The target was a hemerythrin HHE cation binding domain-containing protein from the Bacteroidota/Chlorobiota group, or possibly one domain of it. Its site combined a helical face rich in histidine and arginine with loops near both ends of the chain.

Target sequence: MISNRPLKRAIELQPLSHDHHHGLQLCWKIRTGFSRKIELERIKKYADWFFVTHLEPHFELEENYIFTVLDSSNELIKQALTDHRRLKRLFTQTSDLEKALGRIEEELEKHIRFEERVLFPEIQSEATELQLSKISEIHTHEVFVENVEDVFWS

The starting design was an 83-residue helical minibinder: MYFEVFKEVFLKYFRKNLKDEEDLMDFMPKHGLKVIKELSEKTGVSEKEIFLFIEKHDIYNLGLAFLRGGEEEFEKALREIFQ

Folding the sequences together gives this model.
């Protein structure tokens, strides 16, 4: 049986999966920067822009509107929040850039896969229609606007 | 001219490689360089310019349109980029 329907992600959560797409691209851009031996400060400058402009707001939306679908004692929510705190520390680190960027590349991807494969399926299965409606109302950014100041990964 | 080339190349890769959202999230890391090279060869535009065009226009929505509504919805989304 083949279906042209649909995505496993509920339509109300799709904008968050769109954010995850760009997060995985950041991971790839960092890996590419390492492979090409790009100056670490150039990679860090892009990562800082991405964090402030896109990732930090994404984490805030999740924490305020998405993670609240499940009980705060839920182990998946605890893991997600731990991941968010860890990633925030890595992004704000100003020394040992190679290690920090390497950790970001690995841990952001792992976190995104956890959310897409484990957490979001659980959240969308438990969410009420009212909760999904509220999530749908918080979507204010429709298009990722790439920073092309220094396209070191091209 | 470029619209038809982009349509042909993206549909080729989407048909082969996009089954769900996870494939879409992985598309650029896994296939992007090949797509860019092929677009560059067929248009005569440099790979760097093709890359910047793709980055500016965010191909996620193209892939999402393909997954939800097939080639028809993909083509509609692509025309909006070229307007």
């Amino acid at each position: 049986m083949i279906s042209n329907r649909p995505l496993k992600r509920a339509i109300e959560l799709q904008p968050l999966s769109h954010d995850h797409h760009h997060g995985l691209q950041l991971c790839w851009k960092i890996r590419t920067g390492f492979s090409r031996k790009i100056e670490l400060e150039r990679i860090k400058k892009y990562a800082d822009w991405f964090f402030v402009t896109h990732l930090e707001p994404h984490f805030e939306l999740e924490e305020n509107y998405i993670f609240t679908v499940l009980d705060s004692s839920n182990e998946l929510i605890k893991q997600a929040l731990t991941d968010h705190r860890r990633l925030k520390r890595l992004f704000t680190q100003t020394s040992d850039l190679e290690k920090a960027l390497g950790r970001i590349e690995e841990e952001l991807e792992k976190h995104i896969r956890f959310e897409e494969r484990v957490l979001f399926p659980e959240i969308q299965s438990e969410a009420t229609e009212l909760q999904l409606s509220k999530i749908s109302e918080i979507h204010t950014h429709e298009v990722f606007v790439e920073n092309v100041e220094d396209v070191f990964w091209s | 001219m470029y619209f038809e080339v982009f349509k042909e190349v993206f549909l080729k890769y989407f048909r082969k490689n996009l089954k769900d959202e996870e494939d879409l999230m992985d598309f650029m890391p896994k296939h992007g360089l090949k797509v860019i090279k092929e677009l560059s060869e067929k248009t005569g535009v440099s790979e760097k310019e093709i890359f910047l065009f793709i980055e500016k226009h965010d191909i996620y929505n193209l892939g999402l349109a393909f997954l939800r509504g097939g080639e028809e919805e993909f083509e509609k989304a692509l025309r909006e980029i070229f307007q």

Nothing was measured in a laboratory: all structures were predicted, and each effect was judged from the computed interface. Every variant was made by mutating the template, the best binder up to that point.

The first variant combined Leu24Met, Asp26Arg and Asp58Leu. In helix 2, Leu24 had grazed target His21 and Asp26 had formed a salt bridge with target Arg113, while the loop residue Asp58 had hydrogen-bonded to target His18 and His22. The predicted effect was strongly unfavorable. No reliable pose emerged, plausibly because arginine would repel Arg113 and leucine cannot make side-chain hydrogen bonds.

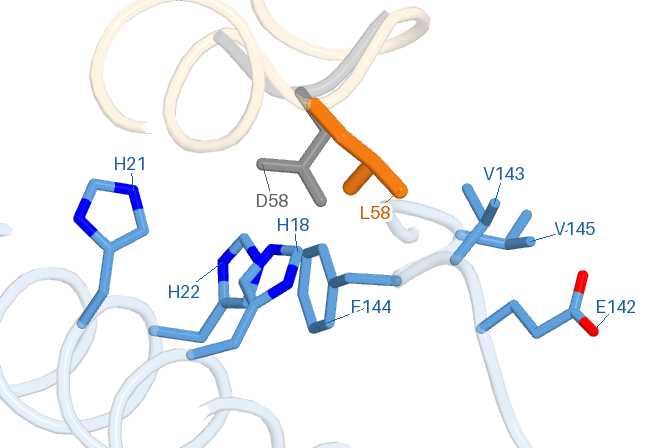
Asp58Leu laid onto the earlier pose near target His18 and His22, with the old side chain gray, the new one orange and target residues blue. These views use one predicted model apiece and draw its polar contacts as dashes; the description keeps to bonds found in a majority of the models.

Glu21Asp, Glu55Arg and Arg68Asn came next. Glu21 had hydrogen-bonded to target Gln14 and the backbone of Lys8 and Arg9; Glu55, in helix 3, had paired with target Lys29; Arg68, in helix 4, had rested on target Leu7. By the calculation, the mutations appeared to compromise binding severely. The complex was left uncertain, perhaps through shortened reach at 21 and 68 or repulsion from Lys29.

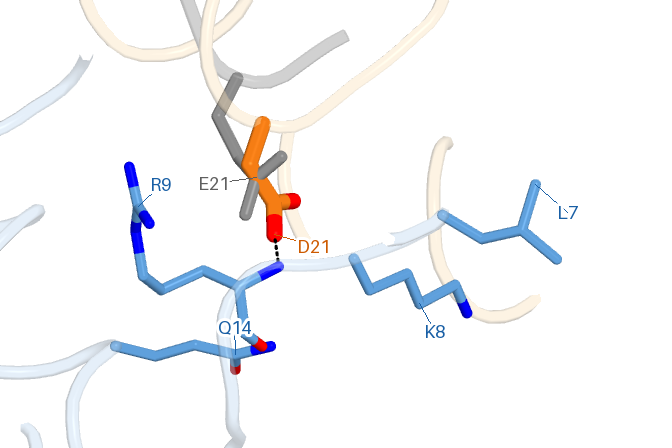
Glu21Asp beside target Leu7, Lys8, Arg9 and Gln14.

Glu22Asp, Leu52Phe and Tyr60His replaced Glu22's salt bridges to target Arg113 and Arg117, Leu52's contact with target Val151, and a tyrosine that lay against target His18 and His21 and hydrogen-bonded to Gln14. Predicted binding suffered greatly. No placement was credible; the smaller residues at 22 and 60 may have fallen short of their partners.

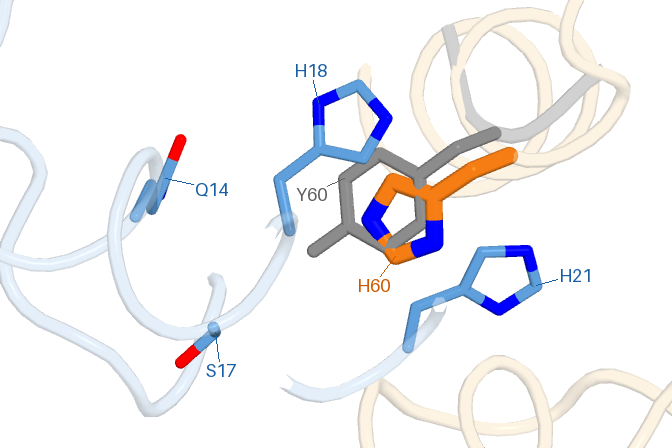
Tyr60His beside target Gln14, His18 and His21.

Pro29Asp, Asp58Glu and Asn61Ala altered a proline resting on target Trp28, the histidine-bonding aspartate, and an asparagine grazing target His18. With these in place, the modelled binder fell far below the template. It found no dependable pose. A carboxylate may suit the indole poorly, and position 58 may demand length as well as charge.

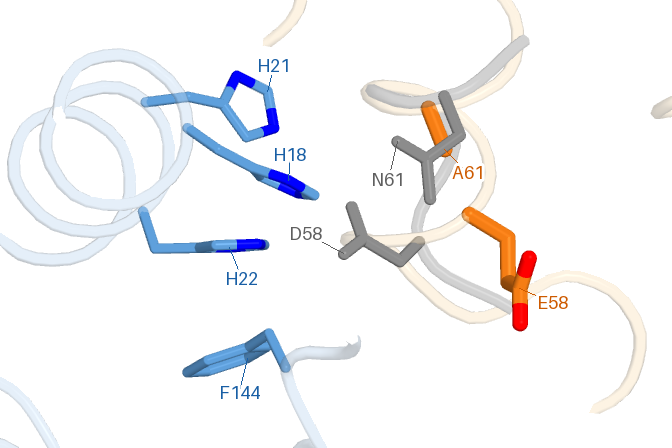
Asp58Glu and Asn61Ala laid onto the earlier pose near target His18 and His22.

Glu22Gln, Leu64Asn and Leu67Arg changed the arginine-paired glutamate and two helix 4 leucines, of which Leu64 touched target Leu7 firmly and Leu67 faintly. The computed result was very unfavorable. Gln22 hydrogen-bonded to Arg113 and Arg67 to the Leu7 backbone, but Asn64 left Leu7, and binder Glu21 lost its hold on that loop. The new bonds probably could not repay the lost salt bridges and packing.

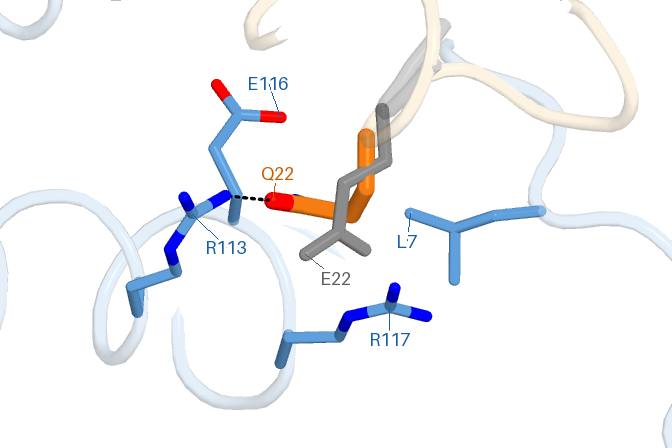
Glu22Gln beside target Arg113 and Arg117.

Asp26Glu lengthened the partner of target Arg113, and Glu55Lys reversed a charge lying between target Lys29 and Glu146. In the model, the pair appeared to weaken binding sharply. No trustworthy complex formed; repulsion from Lys29 or a misaligned salt bridge at 26 could have been responsible.

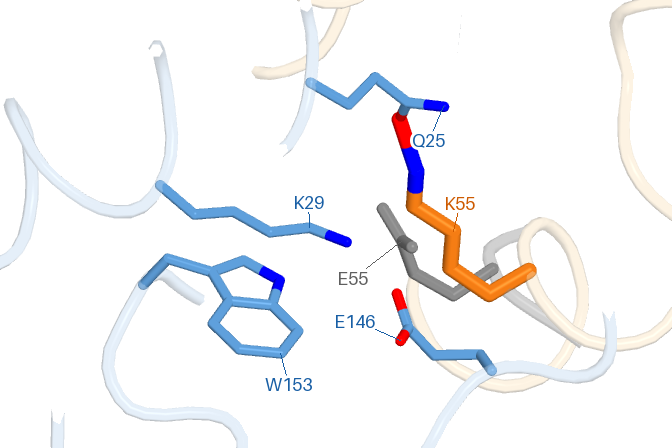
Glu55Lys beside target Lys29 and Glu146.

Met25Asp, Glu55Ala and Gly70Phe were tested together. Met25 had packed against target His20, His21 and Glu116, Glu55 had lain near both Lys29 and the like-charged Glu146 of the target, and the loop residue Gly70 had made no lasting contact. Predicted binding improved, and this variant became the template. Asp25 hydrogen-bonded to target His21, touched Leu24 and paired with Arg113, which binder Glu22 released. Phe70 reached target Ser3, and binder Asp58 gained contacts with target Phe144. A short acid seemingly suited the histidine and arginine, and alanine may have eased repulsion from Glu146, though the contributions could not be separated.

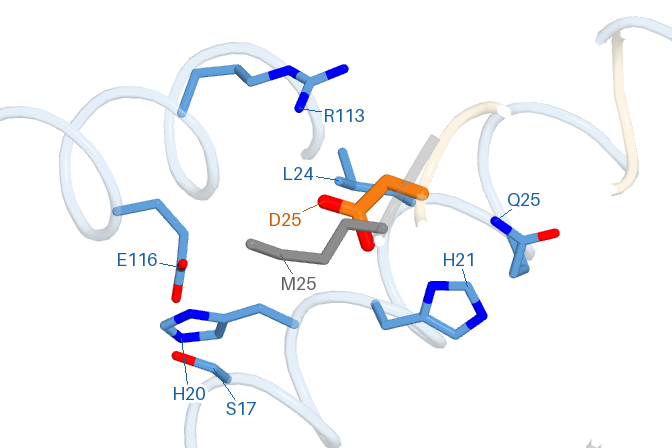
Met25Asp beside target His21, Leu24 and Arg113.

Glu22Lys and Asn61His changed the partner of target Arg117 and an asparagine skimming target His18 and Val143. So mutated, the binder greatly underperformed the template in the prediction. Its position was unresolved, most simply explained by lysine facing arginine.

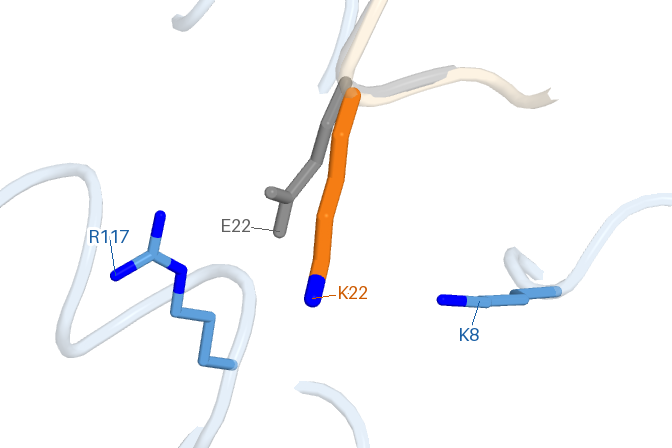
Glu22Lys laid onto the earlier pose near target Lys8 and Arg117.

Leu33Phe and Phe51Trp enlarged a helix 2 residue with no persistent partner and a helix 3 ring lying on target Val151, Trp153 and Ser154. The predicted effect was favorable, and both were carried forward. Phe33 met target Trp28 and Arg36, while Trp51 exchanged Val151 for Trp28. The broader aromatic surfaces probably enclosed that exposed indole more fully.

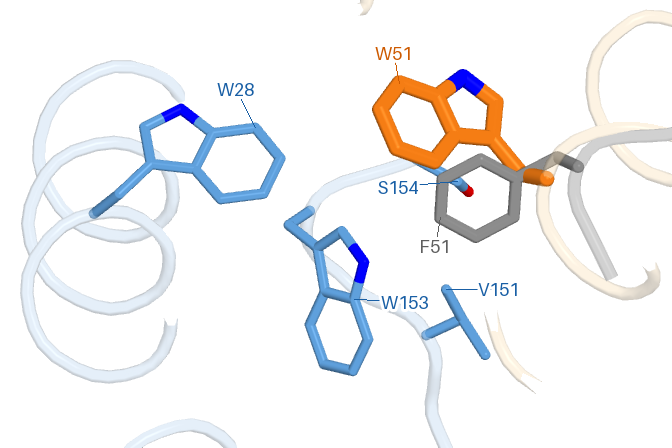
Phe51Trp beside target Trp28, Val151, Trp153 and Ser154.

Leu67Tyr and Arg68Ala replaced a leucine brushing target Arg5 and Leu7 and the arginine packed against Leu7. The calculation indicated a severe loss of binding. No convincing pose remained; alanine may have uncovered Leu7, or tyrosine crowded the loop.

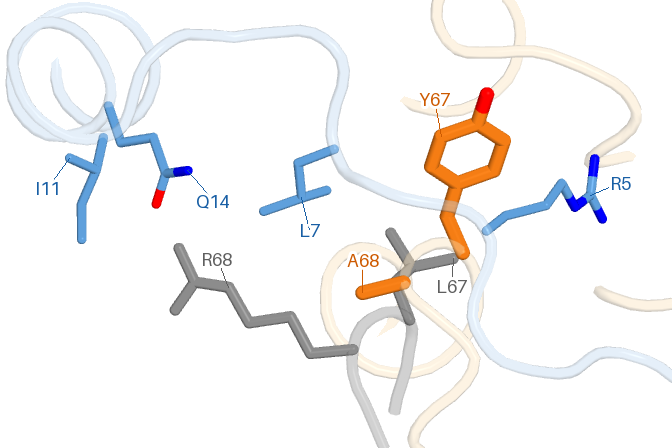
Leu67Tyr and Arg68Ala beside target Arg5 and Leu7.

Glu21Gln, Ala55Val and Leu64Ala affected two residues touching target Leu7, with Glu21 also bonded to the Lys8 backbone, and an alanine against target Glu146. Computed binding suffered badly. The binder could not be placed reliably, possibly because position 64 needed more hydrophobic bulk and position 55 less.

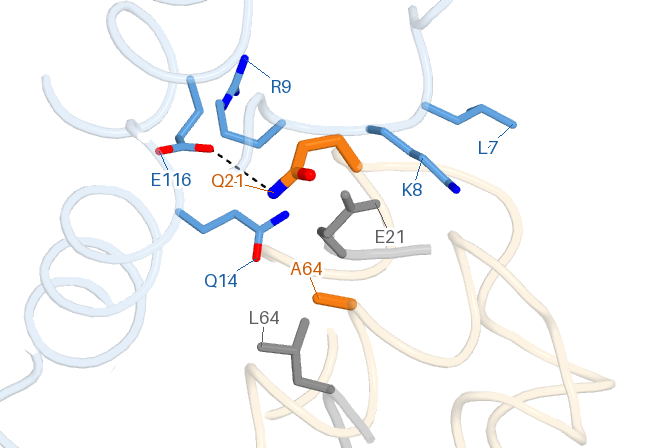
Glu21Gln and Leu64Ala beside target Leu7, Lys8 and Gln14.

Leu39Ile, Asn61Phe and Leu64Ile followed. Leu39 had no steady partner, Asn61 grazed target His18, and Leu64 touched target Leu7 and Gln14. With these in place, the binder was predicted to outperform the template, and replaced it. Phe61 packed against target His18, His141, Glu142 and Val143. Ile64 kept Leu7, Ile39 made no regular contact, and binder Tyr60 lost its bond to Gln14. The ring bridging helix and loop was the likeliest source of the gain, although it was not tested alone.

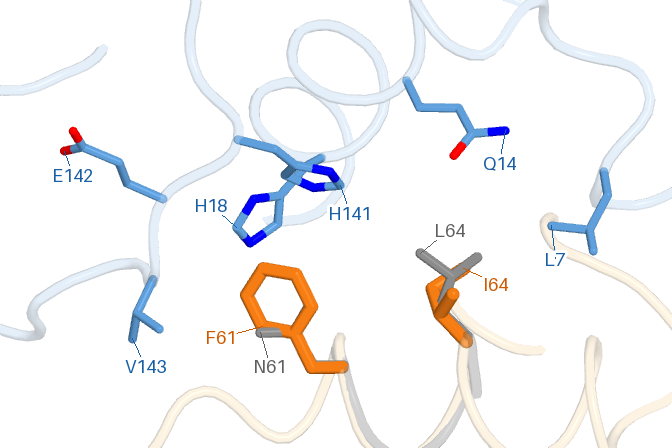
Asn61Phe and Leu64Ile beside target Leu7, His18, His141 and Val143.

Leu24Phe, Pro29Gln and Phe61Met changed the residues grazing target His21, resting on target Trp28 and bridging target His18 to the loop. The modelled outcome was strongly unfavorable. No pose was secure, perhaps because flexible chains replaced two well-seated rings.

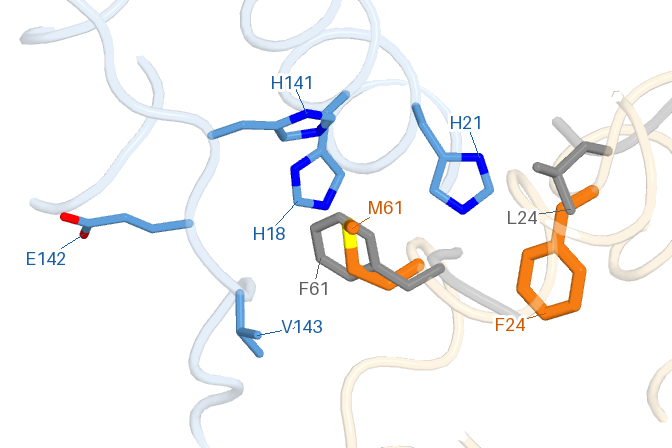
Phe61Met and Leu24Phe laid onto the earlier pose near target His18, His21 and Val143.

Glu21Phe, Glu22Asp and Phe61His altered a glutamate now only skimming target Arg9, the salt bridge to target Arg117, and the bridging ring. By prediction, they appeared to compromise binding heavily. The complex was again undefined. Aspartate may have been too short, or histidine too polar to substitute for phenylalanine.

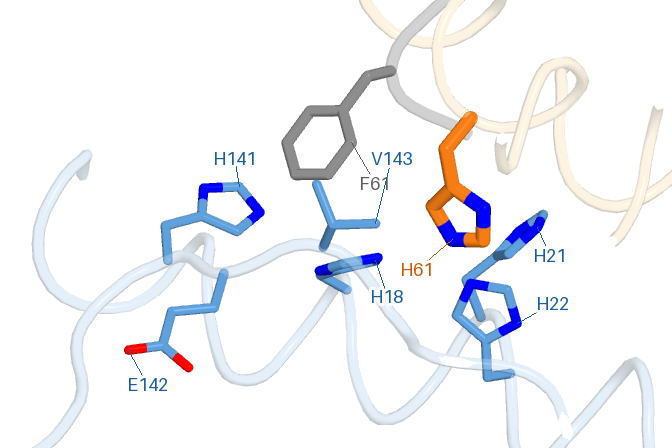
Phe61His laid onto the earlier pose near target His18, His141 and Val143.

Asp25Glu extended the acid that hydrogen-bonded to target His21, and Leu52Ala trimmed a residue touching target Val148. Predicted binding declined steeply. Glu25 paired with target Arg113 and Arg117, but abandoned His21 and approached the like-charged Glu116, while Ala52 lost Val148. The added salt bridges apparently did not compensate.

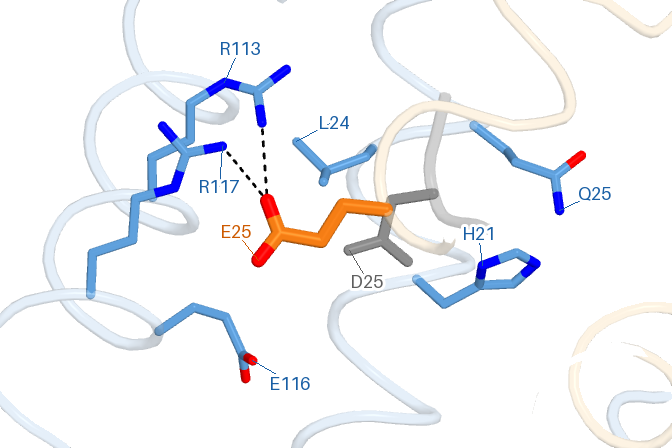
Asp25Glu beside target His21, Arg113, Glu116 and Arg117.

Glu22Gln, Tyr60Phe and Ile64Glu changed the partners of target Arg117, the His18 and His21 pair, and Leu7, respectively. The resulting binder was computed to fall far short of the template. Its pose shifted: Gln22 kept a hydrogen bond to Arg117, but neither Phe60 nor Glu64 held a contact. A charge beside Leu7 or the missing hydroxyl may have dislodged helix 4.

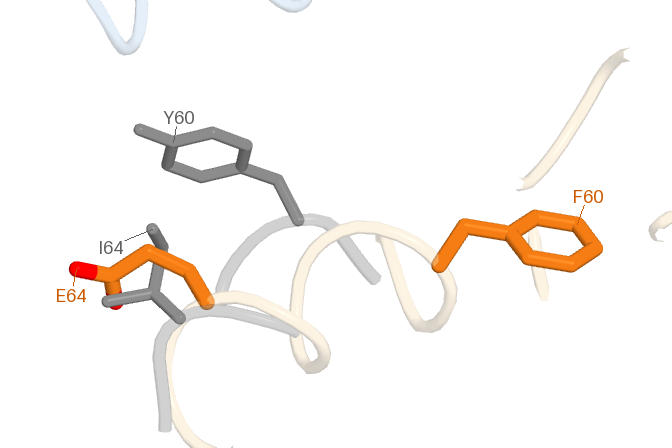
Tyr60Phe and Ile64Glu, with the old binder laid onto the new pose and no target residue near enough to draw.

Ala55Leu and Leu67Val replaced an alanine just reaching target Glu146 and Val148 and a leucine without a steady partner. The predicted effect was very unfavorable. Leu55 pressed on Glu146, Val67 remained unengaged, and the binder moved, separating its Asp58 from target Phe144 and its Phe33 from target Arg36. Bulk at 55 probably acted as a wedge.

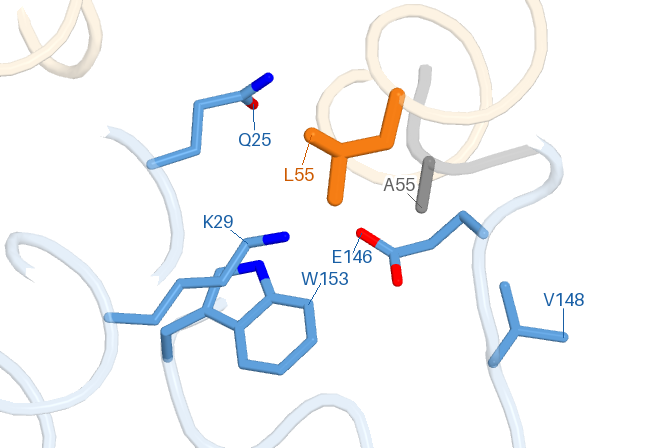
Ala55Leu beside target Lys29, Glu146 and Val148.

Asp25Glu, again replacing the partner of target His21, was combined with Phe61Leu at the ring spanning target His18 and the loop. In the calculation, binding appeared greatly weakened. Glu25 once more traded His21 for the arginines and Glu116, binder Glu22 lost target Arg117, and Leu61 retained only His18. Glutamate seemingly overreached, while leucine covered too little.

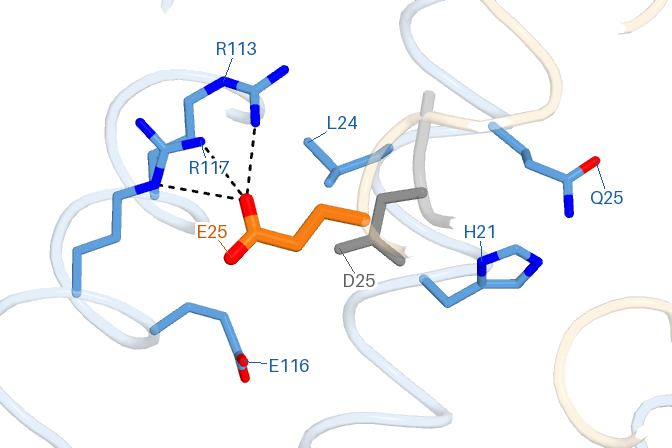
Asp25Glu beside target His21, Leu24, Glu116 and Arg117.

Glu21Pro and Leu24Phe changed two helix 2 residues in faint contact with target Arg9 and His21, respectively. Predicted binding suffered greatly. Pro21 made no lasting contact and Phe24 packed against His21. These contacts did not explain the loss, though proline may have disturbed the helix.

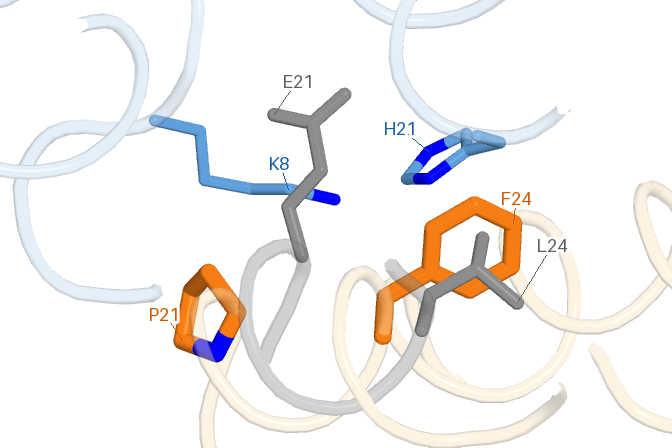
Glu21Pro and Leu24Phe near target Lys8 and His21, with the old binder laid onto the new pose.

The best design carried Met25Asp, Leu33Phe, Leu39Ile, Phe51Trp, Glu55Ala, Asn61Phe, Leu64Ile and Gly70Phe. Its interface was confidently modelled, and it was predicted to bind far better than the starting design.

Final sequence: MYFEVFKEVFLKYFRKNLKDEEDLDDFMPKHGFKVIKEISEKTGVSEKEIWLFIAKHDIYFLGIAFLRGFEEEFEKALREIFQ

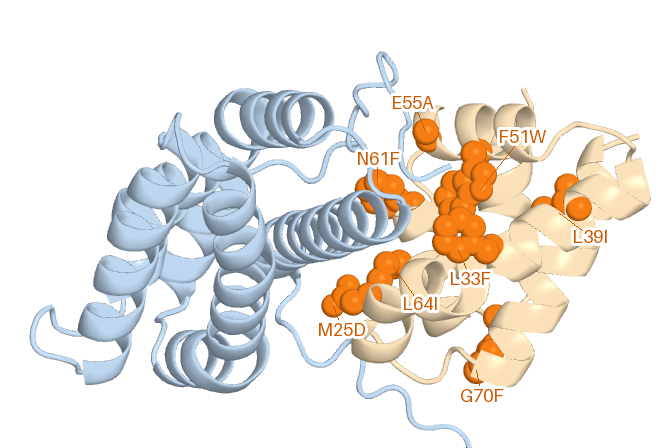
The final complex, with the target pale blue, the binder pale orange and the mutated side chains as orange spheres.

Although mutations were only tested in groups, the predictions favored a consistent pattern. Acids of particular lengths served the target's polar face: binder Glu22 for Arg117, Asp26 for Arg113, Asp25 for His21, and Asp58 for His18, His22 and the Phe144 backbone. Rings covered the remaining broad surfaces, with binder Pro29, Phe33 and Trp51 around target Trp28, Tyr60 on His18 and His21, and Phe61 between His18 and the loop at His141 to Val143. At the edges, binder Ile64 and Arg68 packed against target Leu7, and Leu52 and Lys56 against Val148. The predictions disfavored variants that reversed, neutralized or resized those acids, replaced Tyr60 or Phe61, put a small or polar residue at 64, or enlarged Ala55.